# Mutating a minibinder against a tetratricopeptide repeat protein

Target, a tetratricopeptide repeat protein or one domain of it: MITCSIWAQSANSHFDKALKKAENGNYKGAIADYNKAISLNSKFVEAYQNRGVAKVKTNDLKGALADFNKTIDLDHFNADAYTGRADVNYKLQKYDDTIEDCTSSIGLNPKDYVAYNLRALAYNKTGEKKKSCKDFSKAIDLGSTSAVKNQATFCK

Starting binder: MDEEERKKLKEEFLDQIDEKLDEIDEVELSDEEAKLWKKLINNIRSESDEMRKNLEDFSPSEVEKVLQYAERFLDYLQEEKEEEEKEEQ

Backbone model:
């Protein structure tokens, strides 16, 4: 009889294979192995999160959104999932939703310069230049090199 | 650690979460700021309520992690308020 421990080990094995494929740029192969990990453990928070990232890389934005939603449902305190959903919302031109998700990520992890840079980009799109440039400055203070370029471009 | 000691530790962490939520409530946020943070504050409060109702379902370390989130969030809000006040002067 198969035990929960055996299923958990099998799910982790598929997850580890997916991670290696994603590291090598094989995002479609990674998604297939994340699917297997999730089929063996339907509450595998990291598998949903990383499948969402891989779906962004393959331009499946609706699929990525669903995966980040599931990640957040399973773990309300996952800052990276909020940043991931914000990235999808930004690509979908949902800038208010981007701001909300970046704000949640910042509250959970205030040193995440990715979320500050992304919120700054969304504030720029909504015409809130002062808030945008404040967030670029914060991202720069935290070590973001992309925010330096963005501040030079948008905050002159 | 025996079962009674684990229970007492979890209750101590929950009491500290309540204290942090009270401090968060005391931060004077504009209506716009309150909207932005409402979901995160509600998530902390809802998780604290769930853990208190079902204390035996959670380890002390799981309860402590929510306390750490509340602590980091309070620190962030206080820093943002201090920066805002400096910009207004």
């Amino acid at each position: 009889m198969i035990t929960c421990s055996i299923w958990a080990q099998s799910a982790n094995s598929h997850f580890d294979k997916a991670l290696k494929k994603a590291e090598n740029g094989n995002y479609k192969g990674a998604i297939a192995d994340y699917n297997k990990a999730i089929s063996l453990n339907s509450k595998f928070v990291e598998a949903y999160q990383n499948r969402g990232v891989a779906k962004v890389k393959t331009n499946d934005l609706k699929g990525a959104l669903a995966d980040f939603n599931k990640t957040i449902d399973l773990d309300h305190f996952n800052a990276d999932a909020y940043t991931g959903r914000a990235d999808v919302n930004y690509k979908l031109q949902k800038y208010d939703d981007t701001i909300e998700d970046c704000t949640s990520s910042i509250g959970l992890n205030p040193k995440d310069y990715v979320a500050y840079n992304l919120r700054a980009l969304a504030y720029n799109k909504t015409g809130e230049k002062k808030k945008s440039c404040k967030d670029f400055s914060k991202a720069i203070d935290l070590g973001s090199t992309s925010a330096v370029k963005n501040q030079a471009t948008f905050c002159k | 650690m025996d079962e009674e000691e684990r229970k007492k530790l979890k209750e101590e962490f929950l009491d500290q979460i309540d204290e942090k939520l009270d401090e968060i409530d005391e931060v004077e946020l504009s209506d716009e700021e309150a909207k932005l943070w409402k979901k995160l504050i509600n998530n902390i409060r809802s998780e604290s309520d769930e853990m208190r109702k079902n204390l035996e379902d959670f380890s002390p370390s799981e309860v402590e992690k929510v306390l750490q989130y509340a602590e980091r969030f309070l620190d962030y809000l206080q820093e943002e308020k201090e920066e805002e006040e400096k910009e207004e002067q």

Nothing here is measured: all structures and effects on binding are a model's predictions.

## Trial 1: L36K+E47R

Problem: What does L36K+E47R do in helix 2 of the starting binder, the first parent?

Solution: Predicted affinity is about unchanged, and the parent stays. Binder L36 grazes target I99, T103 and Y123, while binder E47 rests on target F77. The mutant's placement is uncertain, so its contacts cannot explain the result.

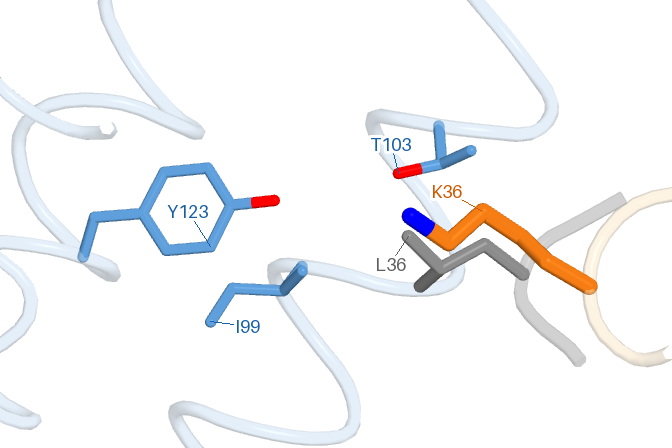
L36K near target I99, T103 and Y123, with the old side chain gray, the new one orange and target residues blue. Here and below, any dashes link polar atoms that lie close in one sampled model; a bond that most other predictions lack is treated as absent in the text.

## Trial 2: L36K+W37F

Problem: How does L36K+W37F, a lysine beside a smaller aromatic, fare?

Solution: The pair is predicted to diminish binding and is dropped. Binder W37 lies against target T103 and G107. Charging the neighboring leucine's position while shrinking this ring may weaken nonpolar packing, though no reliable pose confirms it.

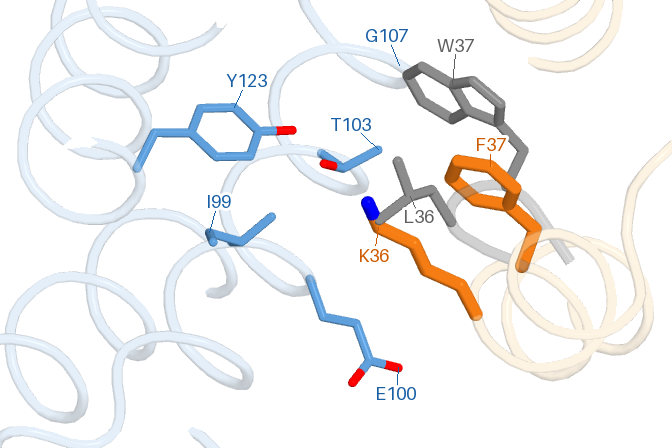
L36K+W37F with target I99, E100, T103, G107 and Y123.

## Trial 3: E32R+L40Y

Problem: What follows from E32R+L40Y in helix 2?

Solution: Predicted affinity decreases, so the parent stays. Binder E32 forms a salt bridge with target K131, despite nearby target E128, and binder L40 nestles against target G107 and L108. Arginine would forfeit that bridge and tyrosine might crowd the surface, but the mutant's pose is unresolved.

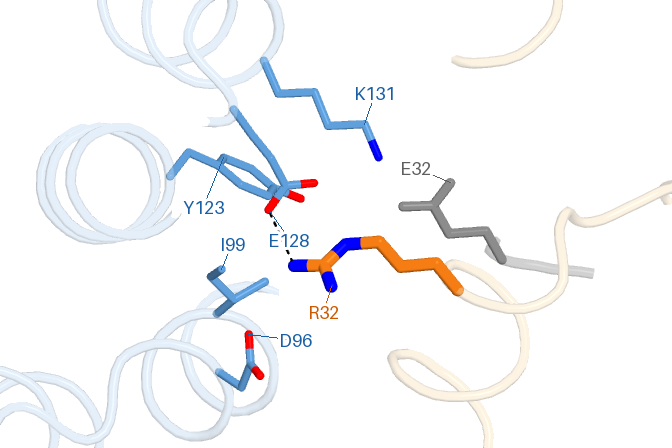
E32R with target D96, I99, Y123, E128 and K131.

## Trial 4: L40A+Y76K

Problem: What happens when L40A+Y76K alters helices 2 and 3 together?

Solution: Predicted affinity decreases, and both mutations are discarded. Binder Y76 covers target I106 and P110. Replacing its ring with a flexible, charged chain while truncating L40 plausibly weakens two hydrophobic contacts, although the mutant cannot be placed reliably.

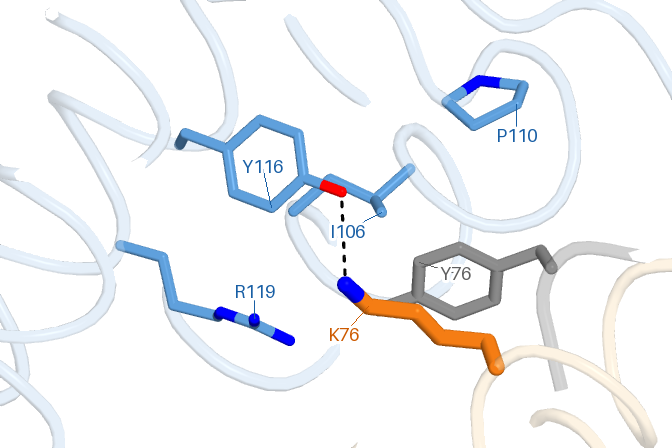
Y76K with target I106, P110, Y116 and R119.

## Trial 5: E47P+E83L

Problem: What comes of replacing two glutamates through E47P+E83L?

Solution: This is predicted to diminish binding and is not kept. Proline may distort helix 2 where it meets target F77, and leucine removes a negative charge at the fringe of target K134 and K138. With no dependable pose, either explanation remains possible.

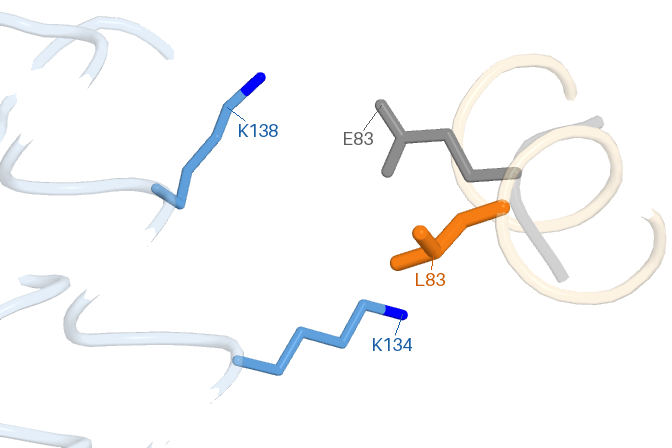
E83L laid onto the parent's pose, with target K134 and K138.

## Trial 6: L40Y+R72Y

Problem: How do the two tyrosines of L40Y+R72Y affect the design?

Solution: Predicted affinity decreases, leaving the parent in place. Binder L40 sits firmly against target L108, which binder R72 only brushes. Two rings may fit poorly there, but the new arrangement is uncertain.

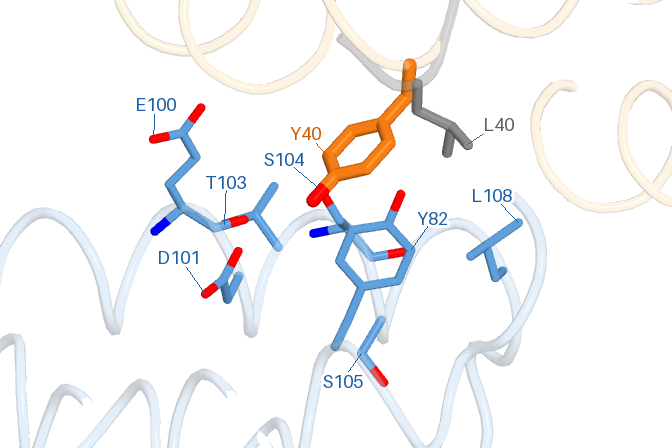
L40Y laid onto the parent's pose, with target Y82, E100, T103, S104 and L108.

## Trial 7: W37S+Y69W

Problem: What does W37S+Y69W do by removing one tryptophan and adding another?

Solution: Predicted affinity holds steady, and the parent stays. Binder S37 loses target G107 and only skims T103, while binder W69 keeps the tyrosine's contact with target F77 and adds L108. Elsewhere, binder L36 gains target I99, binder L40 gains target S104, and binder Y76 trades target P110 for a hydrogen bond to R119. Gains and losses may cancel.

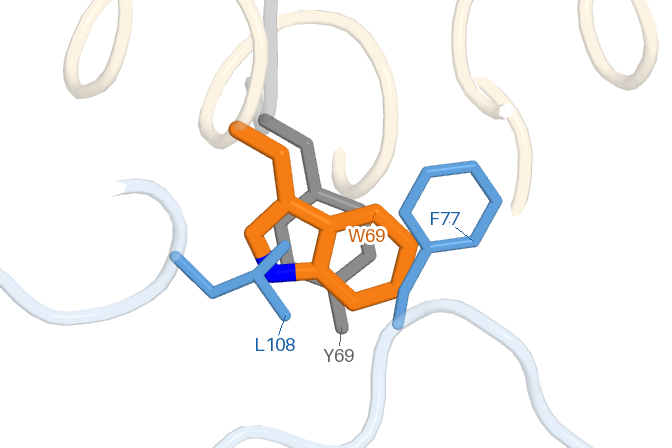
Y69W with target F77 and L108.

## Trial 8: E47Q+Y69Q

Problem: How does the binder respond to two glutamines, E47Q+Y69Q?

Solution: The pair is predicted to diminish binding and is set aside. Both original side chains lean on target F77. Losing the aromatic ring at binder position 69 is a plausible cause, though it is not isolated and the mutant's pose is unclear.

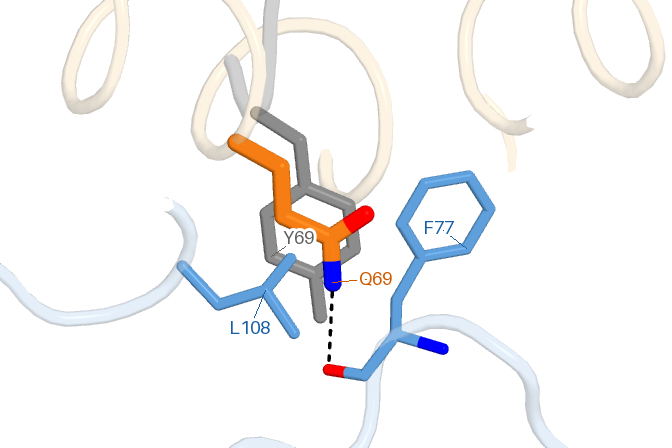
Y69Q with target F77 and L108.

## Trial 9: K39D+L40I

Problem: What results from K39D+L40I, a charge reversal beside a leucine isomer?

Solution: Predicted affinity decreases, so neither is retained. Aspartate could relieve repulsion between binder K39 and target R85, but would add negative charge near target E100. Isoleucine branches closer to the backbone than leucine and may fit target G107 and L108 less well. No trustworthy pose settles this.

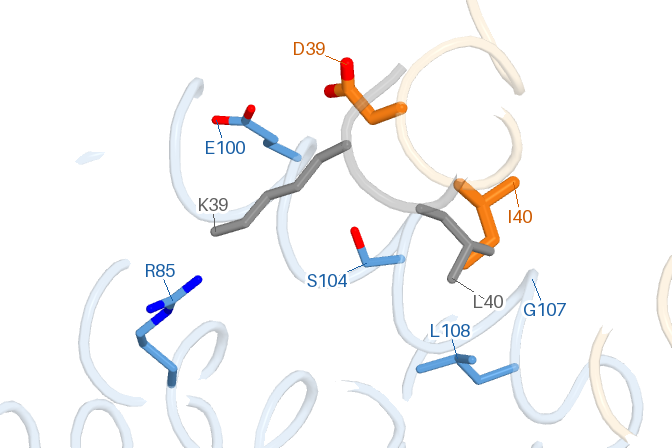
K39D+L40I with target R85, E100, S104, G107 and L108.

## Trial 10: E83R+E87D

Problem: What does E83R+E87D change toward the end of helix 3?

Solution: Predicted affinity is essentially the same, and the parent stays. Both binder glutamates only skim target K134. Binder R83 now packs against that lysine, possibly offset by their like charges, while the shorter binder D87 makes no lasting contact.

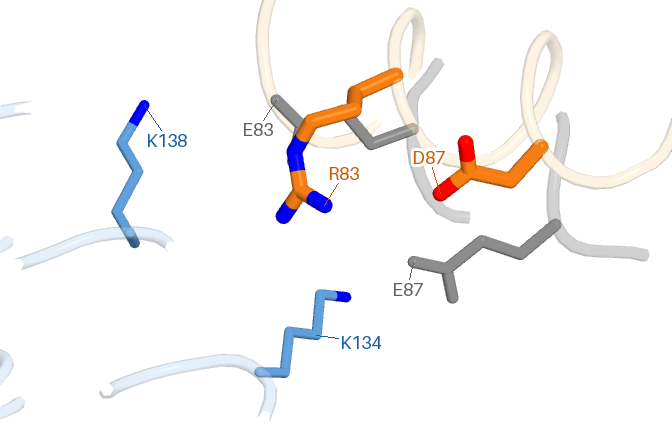
E83R+E87D with target K134 and K138.

## Trial 11: Y76W+E83W

Problem: How does helix 3 take the two tryptophans of Y76W+E83W?

Solution: They are predicted to diminish binding and are dropped. Tryptophan may not reproduce the fit of binder Y76 against target I106 and P110, and binder position 83 loses its charge near the target's lysines. The mutant's position is too uncertain to say more.

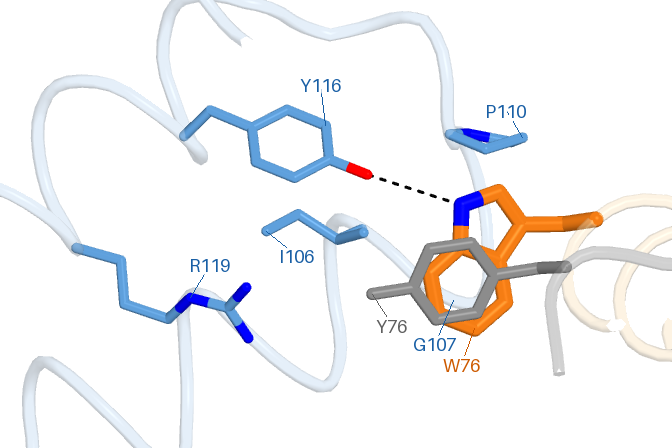
Y76W with target I106, G107, P110, Y116 and R119.

## Trial 12: Y69W+E87Q

Problem: What is the effect of Y69W+E87Q in helix 3?

Solution: Predicted affinity hardly moves, and the parent stays. Binder position 69 remains aromatic, which may suit target F77, and binder E87 has little contact with target K134 to lose. This reading is tentative, since no reliable pose emerges.

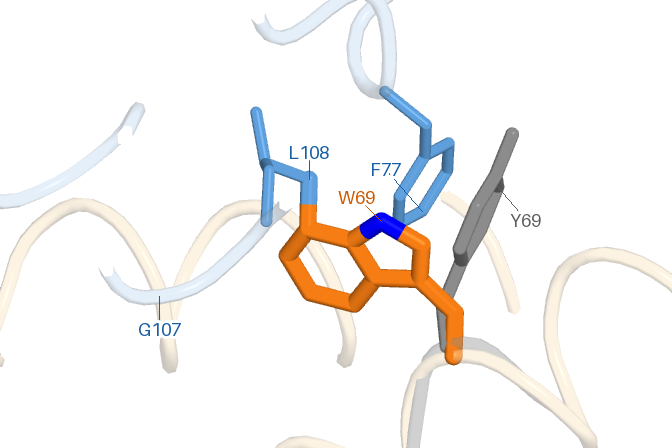
Y69W with target F77, G107 and L108.

## Trial 13: L36I+I44V

Problem: How do the conservative swaps L36I+I44V fare?

Solution: Predicted affinity stays level, so they are not adopted. Binder I36 settles onto target T103, and binder V44 still meets target F77, preserving nonpolar contact. Binder E83 gains a salt bridge to target K134, while binder Y76 leaves target P110.

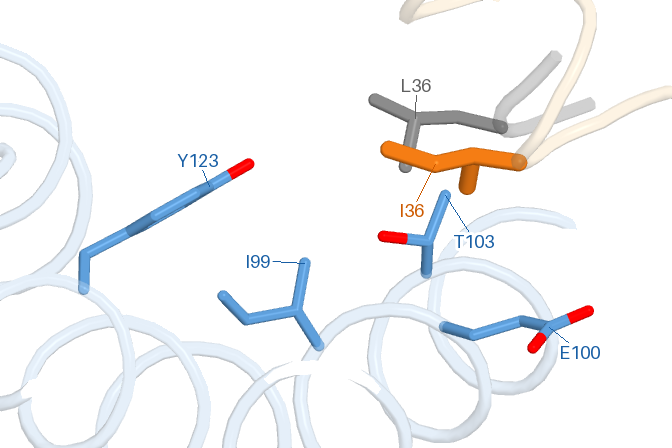
L36I with target I99, E100, T103 and Y123.

## Trial 14: K39R+L40Y

Problem: What happens with the larger side chains of K39R+L40Y?

Solution: Predicted affinity decreases, and the parent stays. Arginine preserves the positive charge near target R85, while tyrosine replaces the leucine facing target G107 and L108. The pose is unresolved, but three decreases with different partners cast suspicion on L40Y.

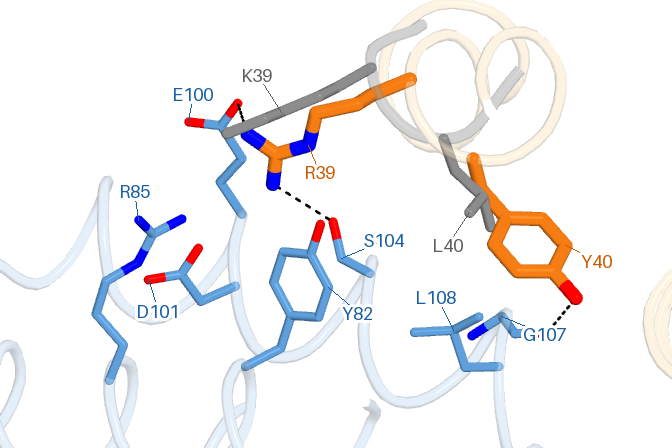
K39R+L40Y with target R85, E100, S104, G107 and L108.

## Trial 15: R72N+F73T

Problem: What do the smaller, polar side chains of R72N+F73T do in helix 3?

Solution: Predicted affinity increases greatly, and this mutant becomes the parent. Where binder R72 brushed target L108, binder N72 packs against target P110. Binder T73 only grazes target G107, on which the phenylalanine rested.

Binder L36 gains target I99 and E100, and binder N43 gains target F77. Meanwhile, binder I44 and V66 lose target F77, and binder Y76 loses target P110. Removing bulk may let the helices seat better, but neither mutation can be credited alone.

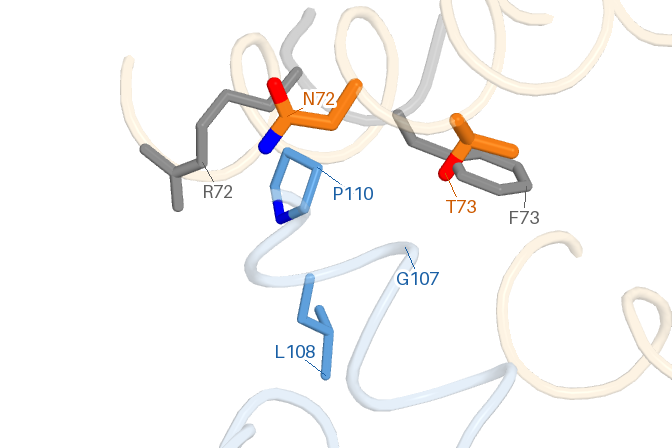
R72N+F73T with target G107, L108 and P110.

## Trial 16: N43H+E47K

Problem: What does N43H+E47K do to this parent's helix 2?

Solution: It is predicted to boost binding and is carried forward, joining R72N+F73T in the new parent. Binder H43 keeps the asparagine's contacts with target H76 and F77, and binder K47 keeps the glutamate's contact with target F77. Binder L40 additionally reaches target F77 and S104. Histidine's ring and lysine's long hydrocarbon stem may suit this aromatic loop, though their contributions are not separated.

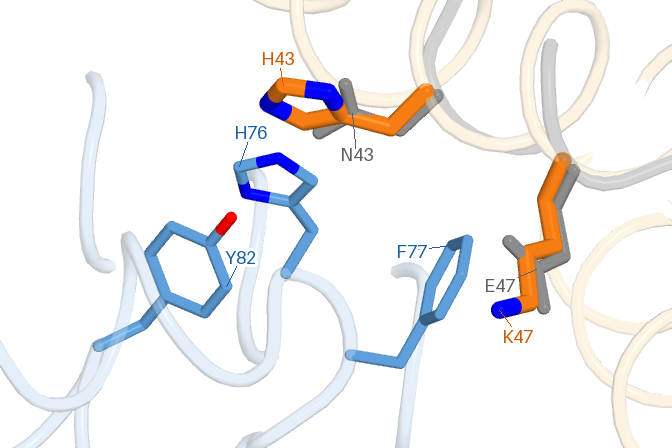
N43H+E47K with target H76, F77 and Y82.

## Trial 17: L40V+N72S

Problem: What follows when L40V+N72S shortens two side chains?

Solution: Predicted affinity decreases sharply, so the parent stays. Binder V40 touches target T103 and S104 but gives up leucine's contacts with target F77, G107 and L108. In the parent, binder N72 meets target P110 and hydrogen-bonds to the backbone of target L108; serine bonds to the backbone of target G107 instead.

Binder L36 also loses target I99 and E100. New contacts from binder V66 to target F77 and binder Y69 to target G107 apparently cannot compensate for the shorter reach.

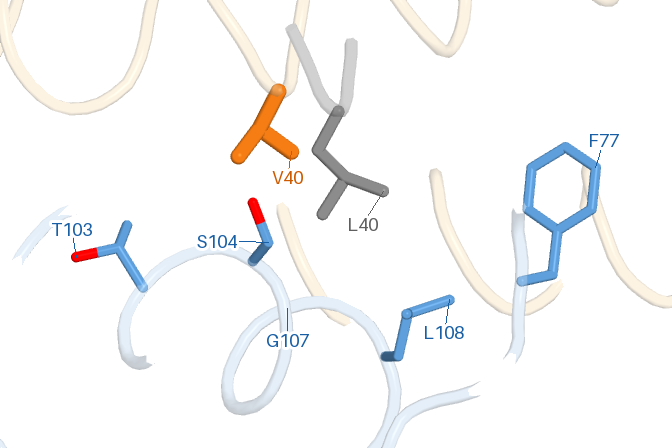
L40V with target F77, T103, S104, G107 and L108.

## Trial 18: W37M+D49K

Problem: How does W37M+D49K in helix 2 compare with the parent?

Solution: Predicted affinity is about equal, and the parent stays. Binder M37 keeps target T103 but loses G107, while binder position 49 has no stable contact with either side chain. Binder E33 gains a salt bridge to target K131, and binder Y76 trades target Y116 for T103. Binder N72 loses its hydrogen bond, perhaps offsetting the gains.

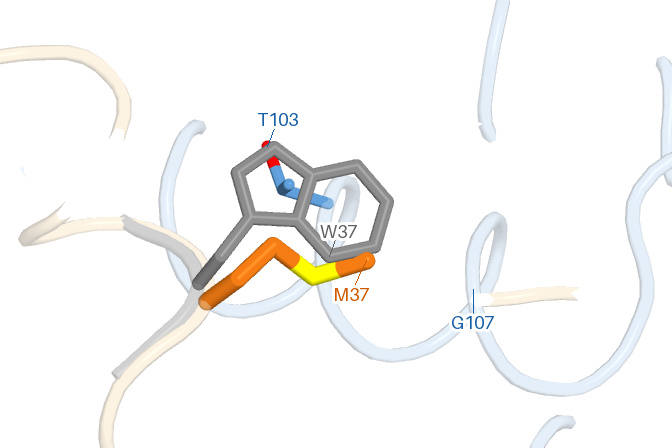
W37M with target T103 and G107.

## What this target wants

The best design carries N43H+E47K+R72N+F73T, with a confidently modelled interface and far higher predicted affinity than the start.

Final binder: MDEEERKKLKEEFLDQIDEKLDEIDEVELSDEEAKLWKKLINHIRSKSDEMRKNLEDFSPSEVEKVLQYAENTLDYLQEEKEEEEKEEQ

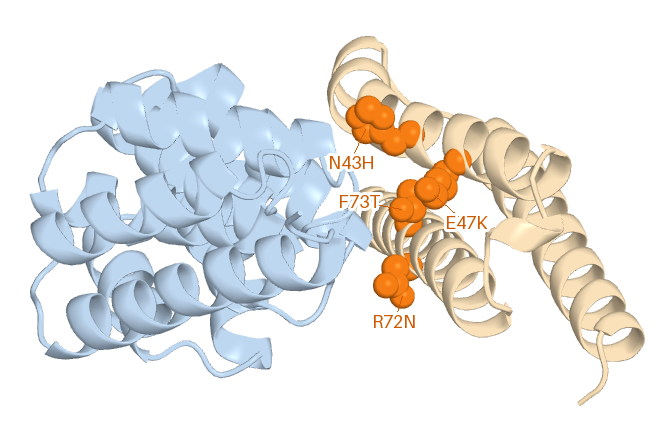
The final complex, with the target pale blue, the binder pale orange and side chains differing from the start as orange spheres.

The predictions favor leucine at binder position 40, spanning target F77, S104, G107 and L108. Every replacement lowers predicted affinity, though always alongside another mutation. Binder H43, I44, K47 and an aromatic at 69 surround target F77. Nonpolar binder L36 and W37 cover target T103, with some tolerance for substitution.

In helix 3, they favor compact, polar N72 and T73 together, with N72 bonding to the target's L108 backbone. Binder Y76 supplies a ring against target I106 and Y116 and a hydrogen bond to target R119.

Around the edge, binder E32 pairs with target K131 and binder K39 with target E100. Binder E79, E80, E83 and E87 meet target K130, K134 and K138, although positions 83 and 87 appear less demanding.

The predictions argue against resizing or reshaping binder L40, replacing Y76 with lysine or tryptophan, putting glutamine at 69 or proline in helix 2, and keeping the bulky R72 and F73 pair.